# A minibinder against a CPXCG cysteine-rich protein

The residue that catches the eye at this site is a cysteine, set in a loop just ahead of a glycine. It belongs to a motif that gives the target its name, the CPXCG motif-containing cysteine-rich protein from a Gammaproteobacteria bacterium.

Target sequence: MNIVTSRLHCPYCGKLFELEMEENAQEDDLIEECPLCGSPVDIRLVLDEDGKVIDAEIHRADGDTDE

Starting binder sequence: SPEEDAEANRELARIRSAIIRDVMEQYDADAPEEAYIEIYEEVKRRLKPVYAEIREERPRVRRVVDRNDRWFDRGGPKLVRNRFRKFLRRKRAQ

Modelled complex:
């Protein structure tokens, strides 16, 4: 199948890594681990008009505690 | 230090991934996807003493452990489901 690659900055360690995703995703969000620091990250898939994955957005998955 | 935190985080991720893999390997290709719930619960059970031990023996990284523990309660099911889907796909292709 076709693989889409996106380059993402880890929201915890700041380092750049590549994420490989299938073009025909069955869902629009994933949880992954940063391959460099191991922190959990939320991946939101960005889809085009045909439903194909064209990019990804990354956010912290532990998700809470701003004080 | 940030370097100690990053190393602890990587080690915790390695342990978590190894436990997920070990538990998943007990399922075969015809397992239902919903079995990820059982896998998550077993992984969680195996992780609790790991977290407790590190908190006691390495207090300097306790906040990292606490964050990992709290996160796995919330996001762990999605992580395990994602890993199990990939596992089943690979096993079915064999």
């Amino acid at each position: 199948m076709n693989i889409v690659t996106s380059r993402l900055h880890c929201p915890y360690c700041g380092k750049l890594f590549e994420l490989e995703m299938e073009e025909n995703a069955q869902e629009d969000d994933l949880i992954e681990e940063c391959p460099l620091c191991g922190s959990p990250v939320d991946i939101r898939l960005v889809l085009d008009e045909d439903g194909k994955v064209i990019d990804a957005e990354i956010h912290r998955a532990d998700g809470d505690t701003d004080e | 230090s940030p370097e100690e935190d990053a190393e602890a985080n990587r080690e915790l991720a390695r342990i978590r991934s190894a436990i997920i893999r070990d538990v998943m390997e007990q399922y075969d290709a015809d397992a239902p996807e919903e079995a990820y719930i059982e896998i998550y619960e077993e992984v969680k059970r195996r992780l609790k003493p790991v977290y407790a031990e590190i908190r006691e023996e390495r207090p300097r990284v306790r906040r990292v452990v606490d964050r990992n523990d709290r996160w796995f309660d919330r996001g762990g099911p999605k992580l395990v489901r994602n890993r199990f889907r990939k596992f089943l796909r690979r096993k079915r292709a064999q």

That cysteine is the target's Cys37. The binder is a helical design of 94 residues that begins without a reliably modelled position on the target. Each step alters the best design so far, which I call the template. All structures and binding outcomes here come from computation, and none from measurement.

## Step 1: R74Y

Once R74Y is introduced, the predicted interaction with the target stays about the same. An aromatic ring replaces a positive charge on binder helix 3, but neither version has a dependable pose from which to read contacts. Arg74 stays.

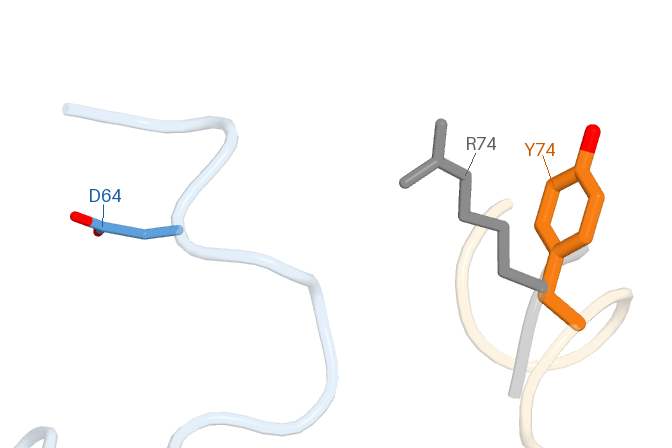
R74Y near the target's Asp64, with the old side chain gray, the new one orange and target residues blue. Here and below, any dashes link polar atoms that lie close in one sampled model; the text goes by what most predictions agree on, which may be fewer bonds.

## Step 2: R83H

R83H keeps predicted affinity roughly unchanged. Histidine is shorter than arginine and mostly neutral, yet this helix 3 change leaves the binder's placement just as uncertain. The template keeps Arg83.

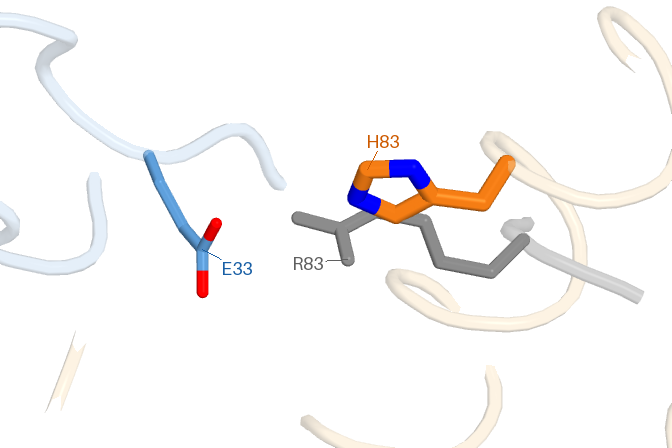
R83H beside the target's Glu33.

## Step 3: P77L

With P77L, the modelled complex is about as stable as before. Removing a proline generally favors a helix, but the new leucine on helix 3 finds no lasting partner on the target. The change is not kept.

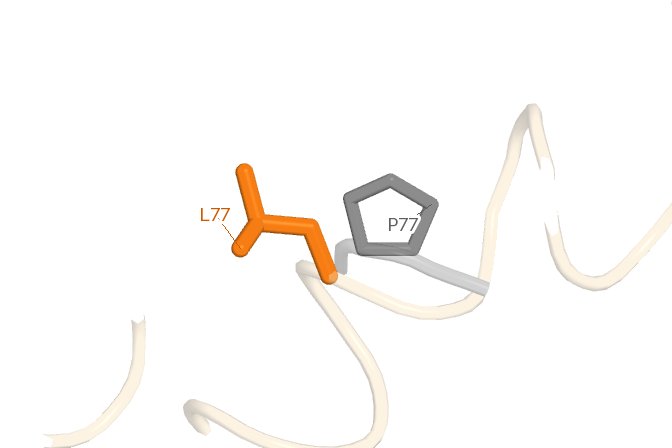
P77L, with no target residue near enough to draw.

## Step 4: P49R, W71L and R81K

The binder carrying P49R, W71L and R81K underperforms the template in predicted binding. Helix 2 trades a proline for a charge, while helix 3 loses an aromatic ring and a guanidinium group. With no trustworthy pose, I cannot say which matters. All three are dropped.

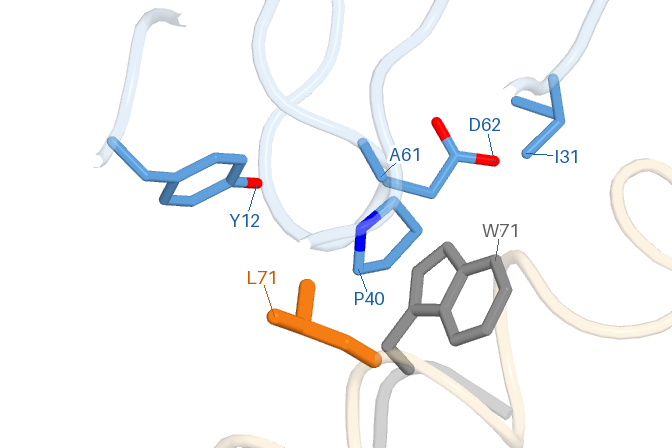
W71L among the target's Tyr12, Ile31, Pro40, Ala61 and Asp62.

## Step 5: R70A

Introducing R70A leaves predicted binding essentially intact. Trimming this helix 3 arginine to a methyl group does nothing to settle the binder's position, and the starting design remains the template.

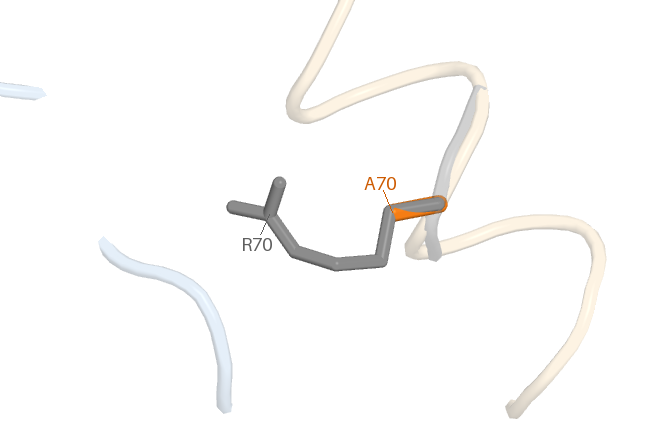
R70A, with the old binder laid onto the new pose and no target residue near enough to draw.

## Step 6: L79V

L79V impairs predicted binding. Valine is shorter than leucine and less comfortable in a helix, which may matter in helix 3, though both poses are too uncertain for contacts to explain the result. Leu79 stays.

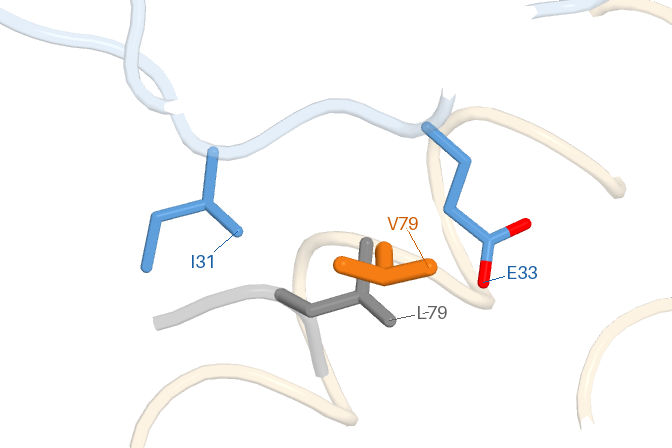
L79V near the target's Ile31 and Glu33.

## Step 7: G75L

Once G75L is introduced, the predicted interaction strengthens greatly. The glycine version has no settled pose, whereas Leu75 rests against the target's Ile31, Pro40 and Ala61. These form a small nonpolar patch on an acidic surface, and leucine probably supplies the anchor that glycine cannot. It may also steady helix 3. This design becomes the template.

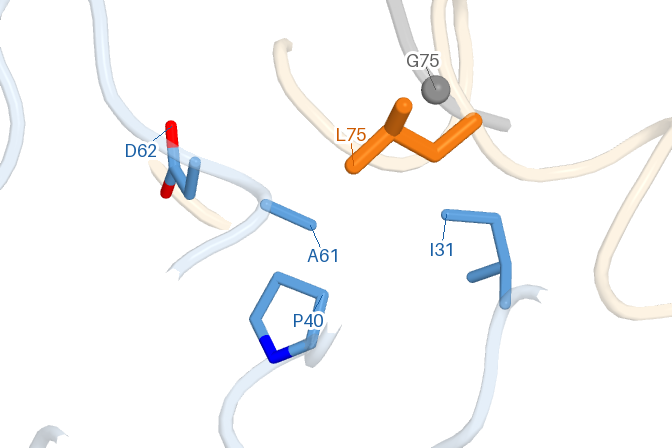
G75L with the target's Ile31, Pro40, Ala61 and Asp62.

## Step 8: K44A, R60E and R89I

Together, K44A, R60E and R89I raise predicted affinity. Binder positions 44, in helix 2, and 60, in a loop, make no persistent target contact before or after. On helix 3, Arg89 lies against the target's Glu22 and forms a salt bridge with it. Ile89 gives up that bridge but keeps the packing and adds the target's Met1 and Ile3, natural partners for a hydrophobic side chain.

Nearby, binder Arg85 settles against target Glu22 and binder Lys86 against target Ile3 and Glu20, while binder Asn82 leaves target Leu30. Ile89 is a plausible source of the gain, but it is not tested alone. All three changes enter the template.

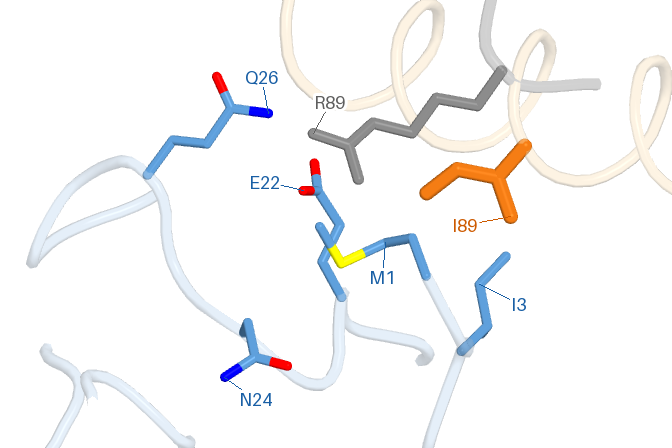
R89I with the target's Met1, Ile3, Glu22, Asn24 and Gln26.

## Step 9: R74H, K78R and R85I

The combination of R74H, K78R and R85I strongly destabilizes the modelled complex. All three lie on helix 3. Arg74 hydrogen-bonds to the target backbone at Ala61 and Asp62, and histidine holds neither contact. Arg78 still leans on the target's Ile31 but lacks the lysine's salt bridge to Asp29. Arg85 lies along the target's Glu22 and Gln26 and pairs with Glu27, whereas isoleucine only grazes Glu22.

Binder Lys86 also slips off target Ile3. The combined loss of polar links probably explains the drop, and the template stands.

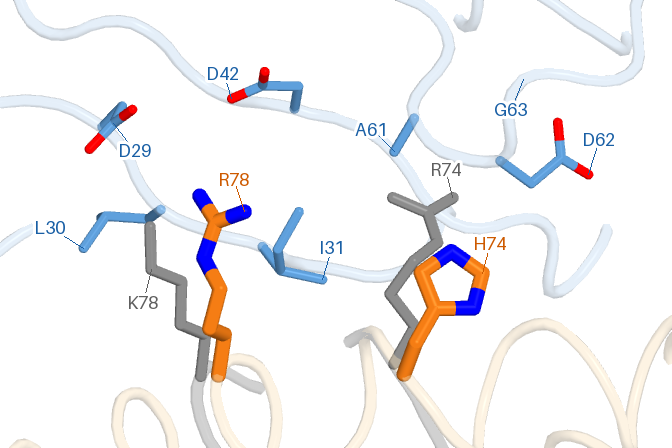
K78R and R74H with the target's Asp29, Ile31, Ala61 and Asp62.

## Step 10: R16I and R83M

The binder carrying R16I and R83M falls far below the template in predicted binding. Arg16, on helix 1, forms a salt bridge with the target's Glu33 and a hydrogen bond to the Gly38 backbone; isoleucine merely brushes Glu33. Arg83, on helix 3, bridges to the target's Glu32 and Glu33, while methionine has no stable partner.

Binder Trp71 also loses target Glu33, though binder Asn82 regains target Leu30. The glutamate pair appears to need positive charge opposite it, so both arginines stay.

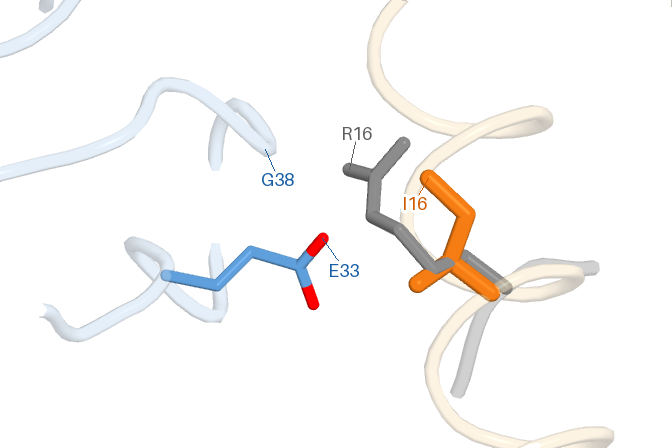
R16I beside the target's Glu33 and Gly38.

## Step 11: S17F and N82M

Introducing S17F and N82M lowers predicted binding. Ser17, on helix 1, only skims the target's Glu33, and phenylalanine makes no regular contact. On helix 3, Asn82 hydrogen-bonds to the target's Glu32, while methionine lies against Leu30 instead. Binder Lys78 gains packing with target Asp29. The new packing may not repay the lost hydrogen bond, though the phenylalanine could also be responsible. Neither change is kept.

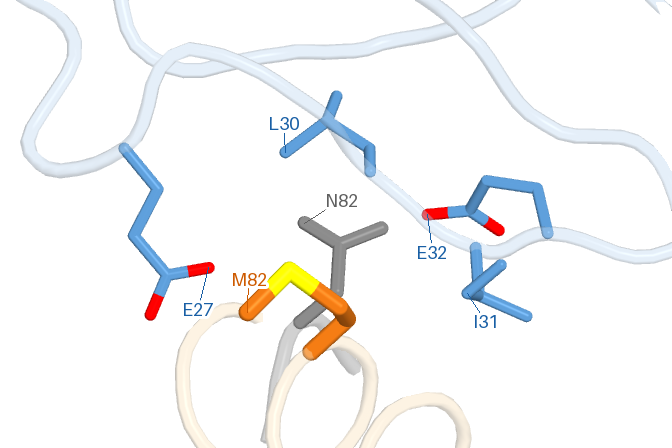
N82M with the target's Glu27, Leu30, Ile31 and Glu32.

## Step 12: R10M and L79I

R10M and L79I together impair predicted binding. On helix 1, Met10 keeps the arginine's contact with the target's Cys37 and adds Leu36, and binder Arg16 gains packing with target Glu33. On helix 3, Leu79 spans the target's Ile31, Glu32 and Glu33, but isoleucine misses Glu32. Binder Arg83 also loses its salt bridges to those glutamates. I suspect the beta-branched side chain shifts the fit, although the changes are not separated. The template is unchanged.

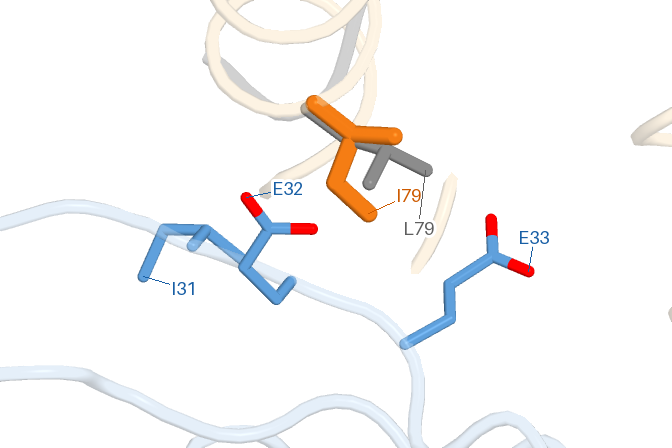
L79I against the target's Ile31, Glu32 and Glu33.

## Step 13: N9R and K86Y

Once N9R and K86Y are introduced, the predicted interaction weakens sharply. Asn9, on helix 1, hydrogen-bonds to the target's Cys37 backbone and to Ser39, and the longer arginine makes only glancing contact with them. Lys86, on helix 3, lies against the target's Ile3 and Glu20, hydrogen-bonds to the Glu20 backbone and pairs with Glu32. Tyrosine extends both packing and backbone bonding to Met21 and Glu22, but cannot form the salt bridge.

Binder Arg85 leaves target Glu22 as binder Asn82 meets target Leu30. The tyrosine's wider footprint seems not to make up for the lost polar pairings, and both changes are discarded.

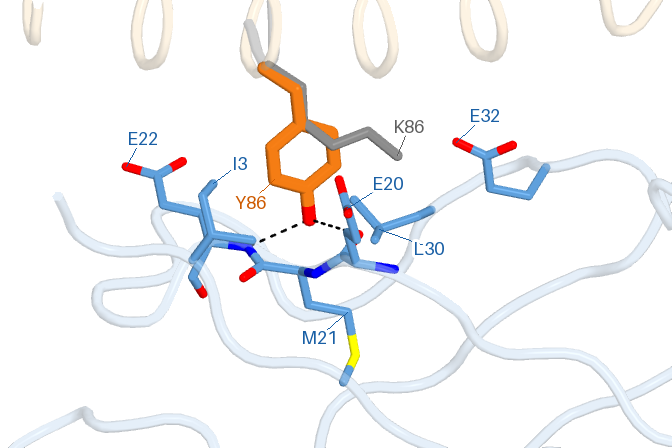
K86Y with the target's Ile3, Glu20, Met21, Glu22 and Glu32.

## Step 14: L79F

L79F on its own lowers predicted affinity. The ring contacts the target's Pro40, abandoning the leucine's place on Ile31, Glu32 and Glu33. Binder Trp71 moves from target Glu33 to Tyr12 and Ser39, and binder Ser17 gains a hydrogen bond to target Glu33. Salt bridges break between binder Arg81 and target Glu27, and between binder Arg83 and target Glu32. Phenylalanine appears too bulky to sit here without rearranging the interface, so Leu79 stays.

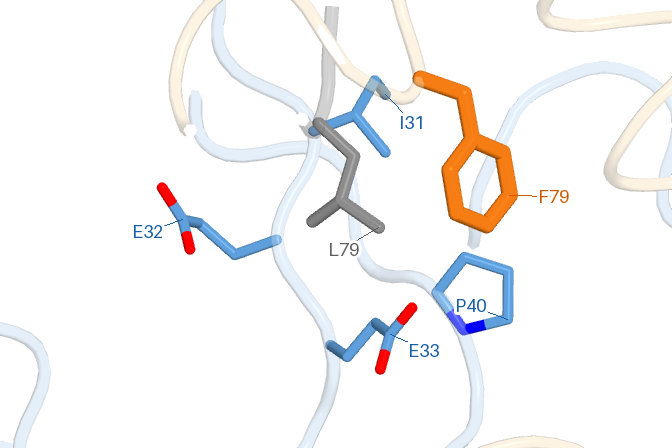
L79F with the target's Ile31, Glu32, Glu33 and Pro40.

## Step 15: R67E and R90A

Pairing R67E with R90A destabilizes the modelled complex. Both sit on helix 3. Arg67 has only a marginal contact with the target's Asp62, while Arg90 rests on Ile3 and forms a salt bridge with Glu20. Neither replacement engages the target.

Binder Arg85 and Lys86 lose their packing with target Glu22 and Ile3, respectively, and binder Asn82 again meets target Leu30. Losing Arg90 probably loosens this end of the helix, though a glutamate near an acidic loop may also cost something. The template stands.

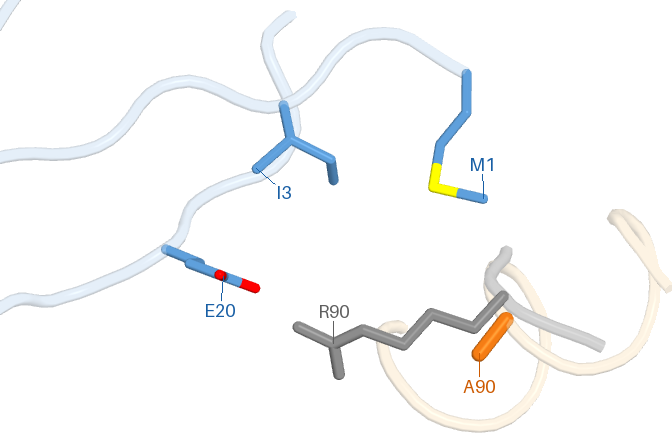
R90A near the target's Met1, Ile3 and Glu20.

## Step 16: R16L and R85F

The binder carrying R16L and R85F badly underperforms the template in predicted binding, and no longer has a reliable pose. In the template, Arg16 ties helix 1 to the target's Glu33 and Gly38, and Arg85 ties helix 3 to Glu22, Gln26 and Glu27. As in steps 9 and 10, hydrophobic replacements seem poor substitutes for charges facing glutamates. Both arginines are retained.

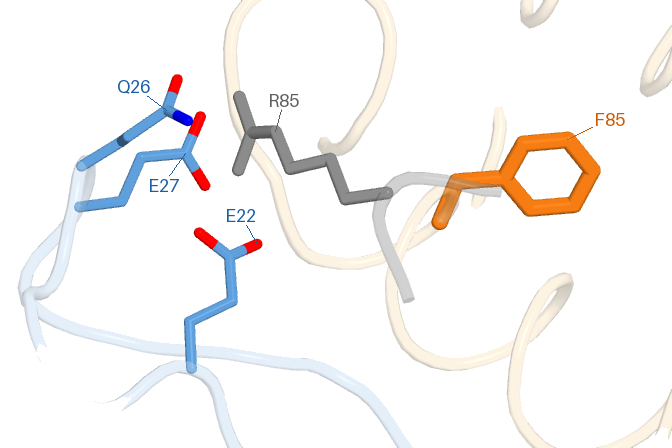
R85F, with the variant laid onto the earlier design's pose, near the target's Glu22, Gln26 and Glu27.

## Step 17: R67M

Introducing R67M leaves predicted binding about where it is. The faint contact between this helix 3 position and the target's Asp62 disappears at no evident cost. That points toward R90A, or the added negative charge, as the trouble in step 15. The template keeps Arg67.

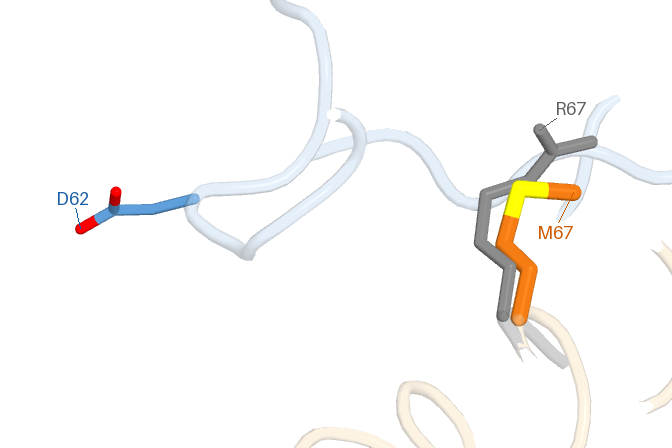
R67M near the target's Asp62.

## Step 18: L79E

L79E severely impairs predicted binding, and the pose becomes uncertain. In the template, Leu79 covers the target's Ile31, Glu32 and Glu33. A carboxylate there would probably forfeit the hydrophobic contact and be repelled by the glutamates. Leucine stays.

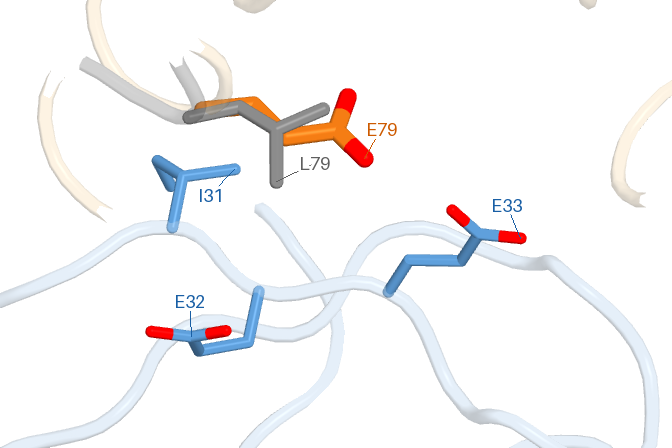
L79E with the target's Ile31, Glu32 and Glu33.

## Step 19: W71T and P77V

Once W71T and P77V are introduced, the predicted interaction strengthens. On helix 3, Trp71 contacts the target's Glu33, Pro40 and Asp62, while the smaller threonine keeps only Pro40. Position 77 stays clear of the target as either proline or valine.

Binder Arg16 gains packing with target Glu33 but loses its bond to the Gly38 backbone, and binder Leu75 leaves target Pro40. Binder Arg81 gains packing with target Glu27, and the binder's own Glu33, on helix 2, now hydrogen-bonds to target Gln26. Helix 3 may be seating differently, but the contacts give no clear explanation, and neither change can be credited alone. Both are kept.

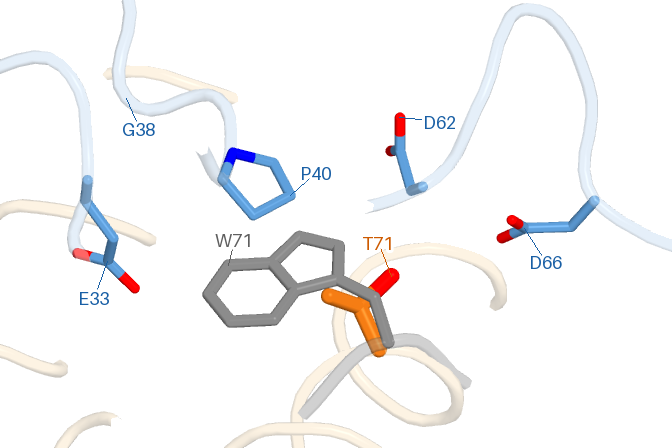
W71T with the target's Glu33, Gly38, Pro40, Asp62 and Asp66.

## The resulting design

The best design overall comes from step 19 and carries K44A, R60E, W71T, G75L, P77V and R89I. It is predicted to bind far better than the starting design, with a confidently modelled interface.

Final binder sequence: SPEEDAEANRELARIRSAIIRDVMEQYDADAPEEAYIEIYEEVARRLKPVYAEIREERPEVRRVVDRNDRTFDRLGVKLVRNRFRKFLIRKRAQ

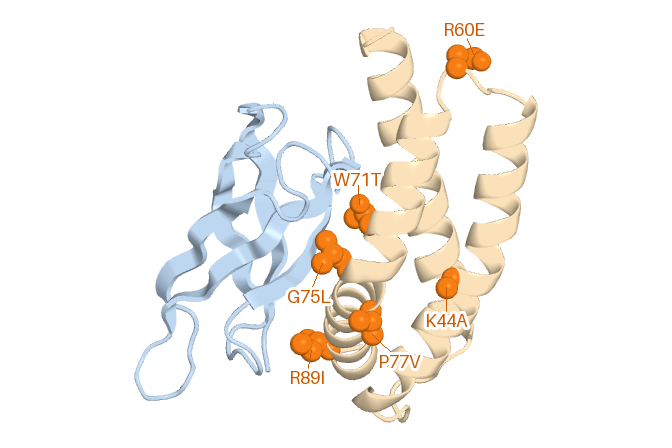
The whole final complex, with the target pale blue, the binder pale orange and side chains that differ from the start as orange spheres.

## What this target wants

The predictions favor a helix with a compact hydrophobic center laid over the target's Ile31. Leucine at binder position 75, covering target Ile31 and Ala61, gives the only gain traceable to a single change. Leucine at 79 fares better than every alternative tried there. Binder Thr71 on target Pro40, and Ile89 on target Met1 and Ile3, extend the contact, though each arrives with other changes.

Around that center, the models favor long, positive side chains. Binder Arg16, Arg83 and Lys86 pair with the target's Glu32 and Glu33, Arg81 and Arg85 with its Glu27, Arg90 with its Glu20, and Arg74 with its Asp66. Binder Lys78 adds packing on target Ile31. Short polar side chains suit binder positions 9 and 82, where asparagines hydrogen-bond to the target's Cys37 backbone and to Glu32, while binder Arg10 and Ala13 rest against the target's cysteine loop.

The predictions argue against glycine at binder position 75, and against beta-branching, an aromatic ring or negative charge at 79. They also disfavor variants that strip charge from 16, 83, 85, 86 or 90, although that evidence comes from combined changes. Against this acidic target, extra hydrophobic contact looks most useful where it meets a nonpolar patch and leaves the main salt bridges in place.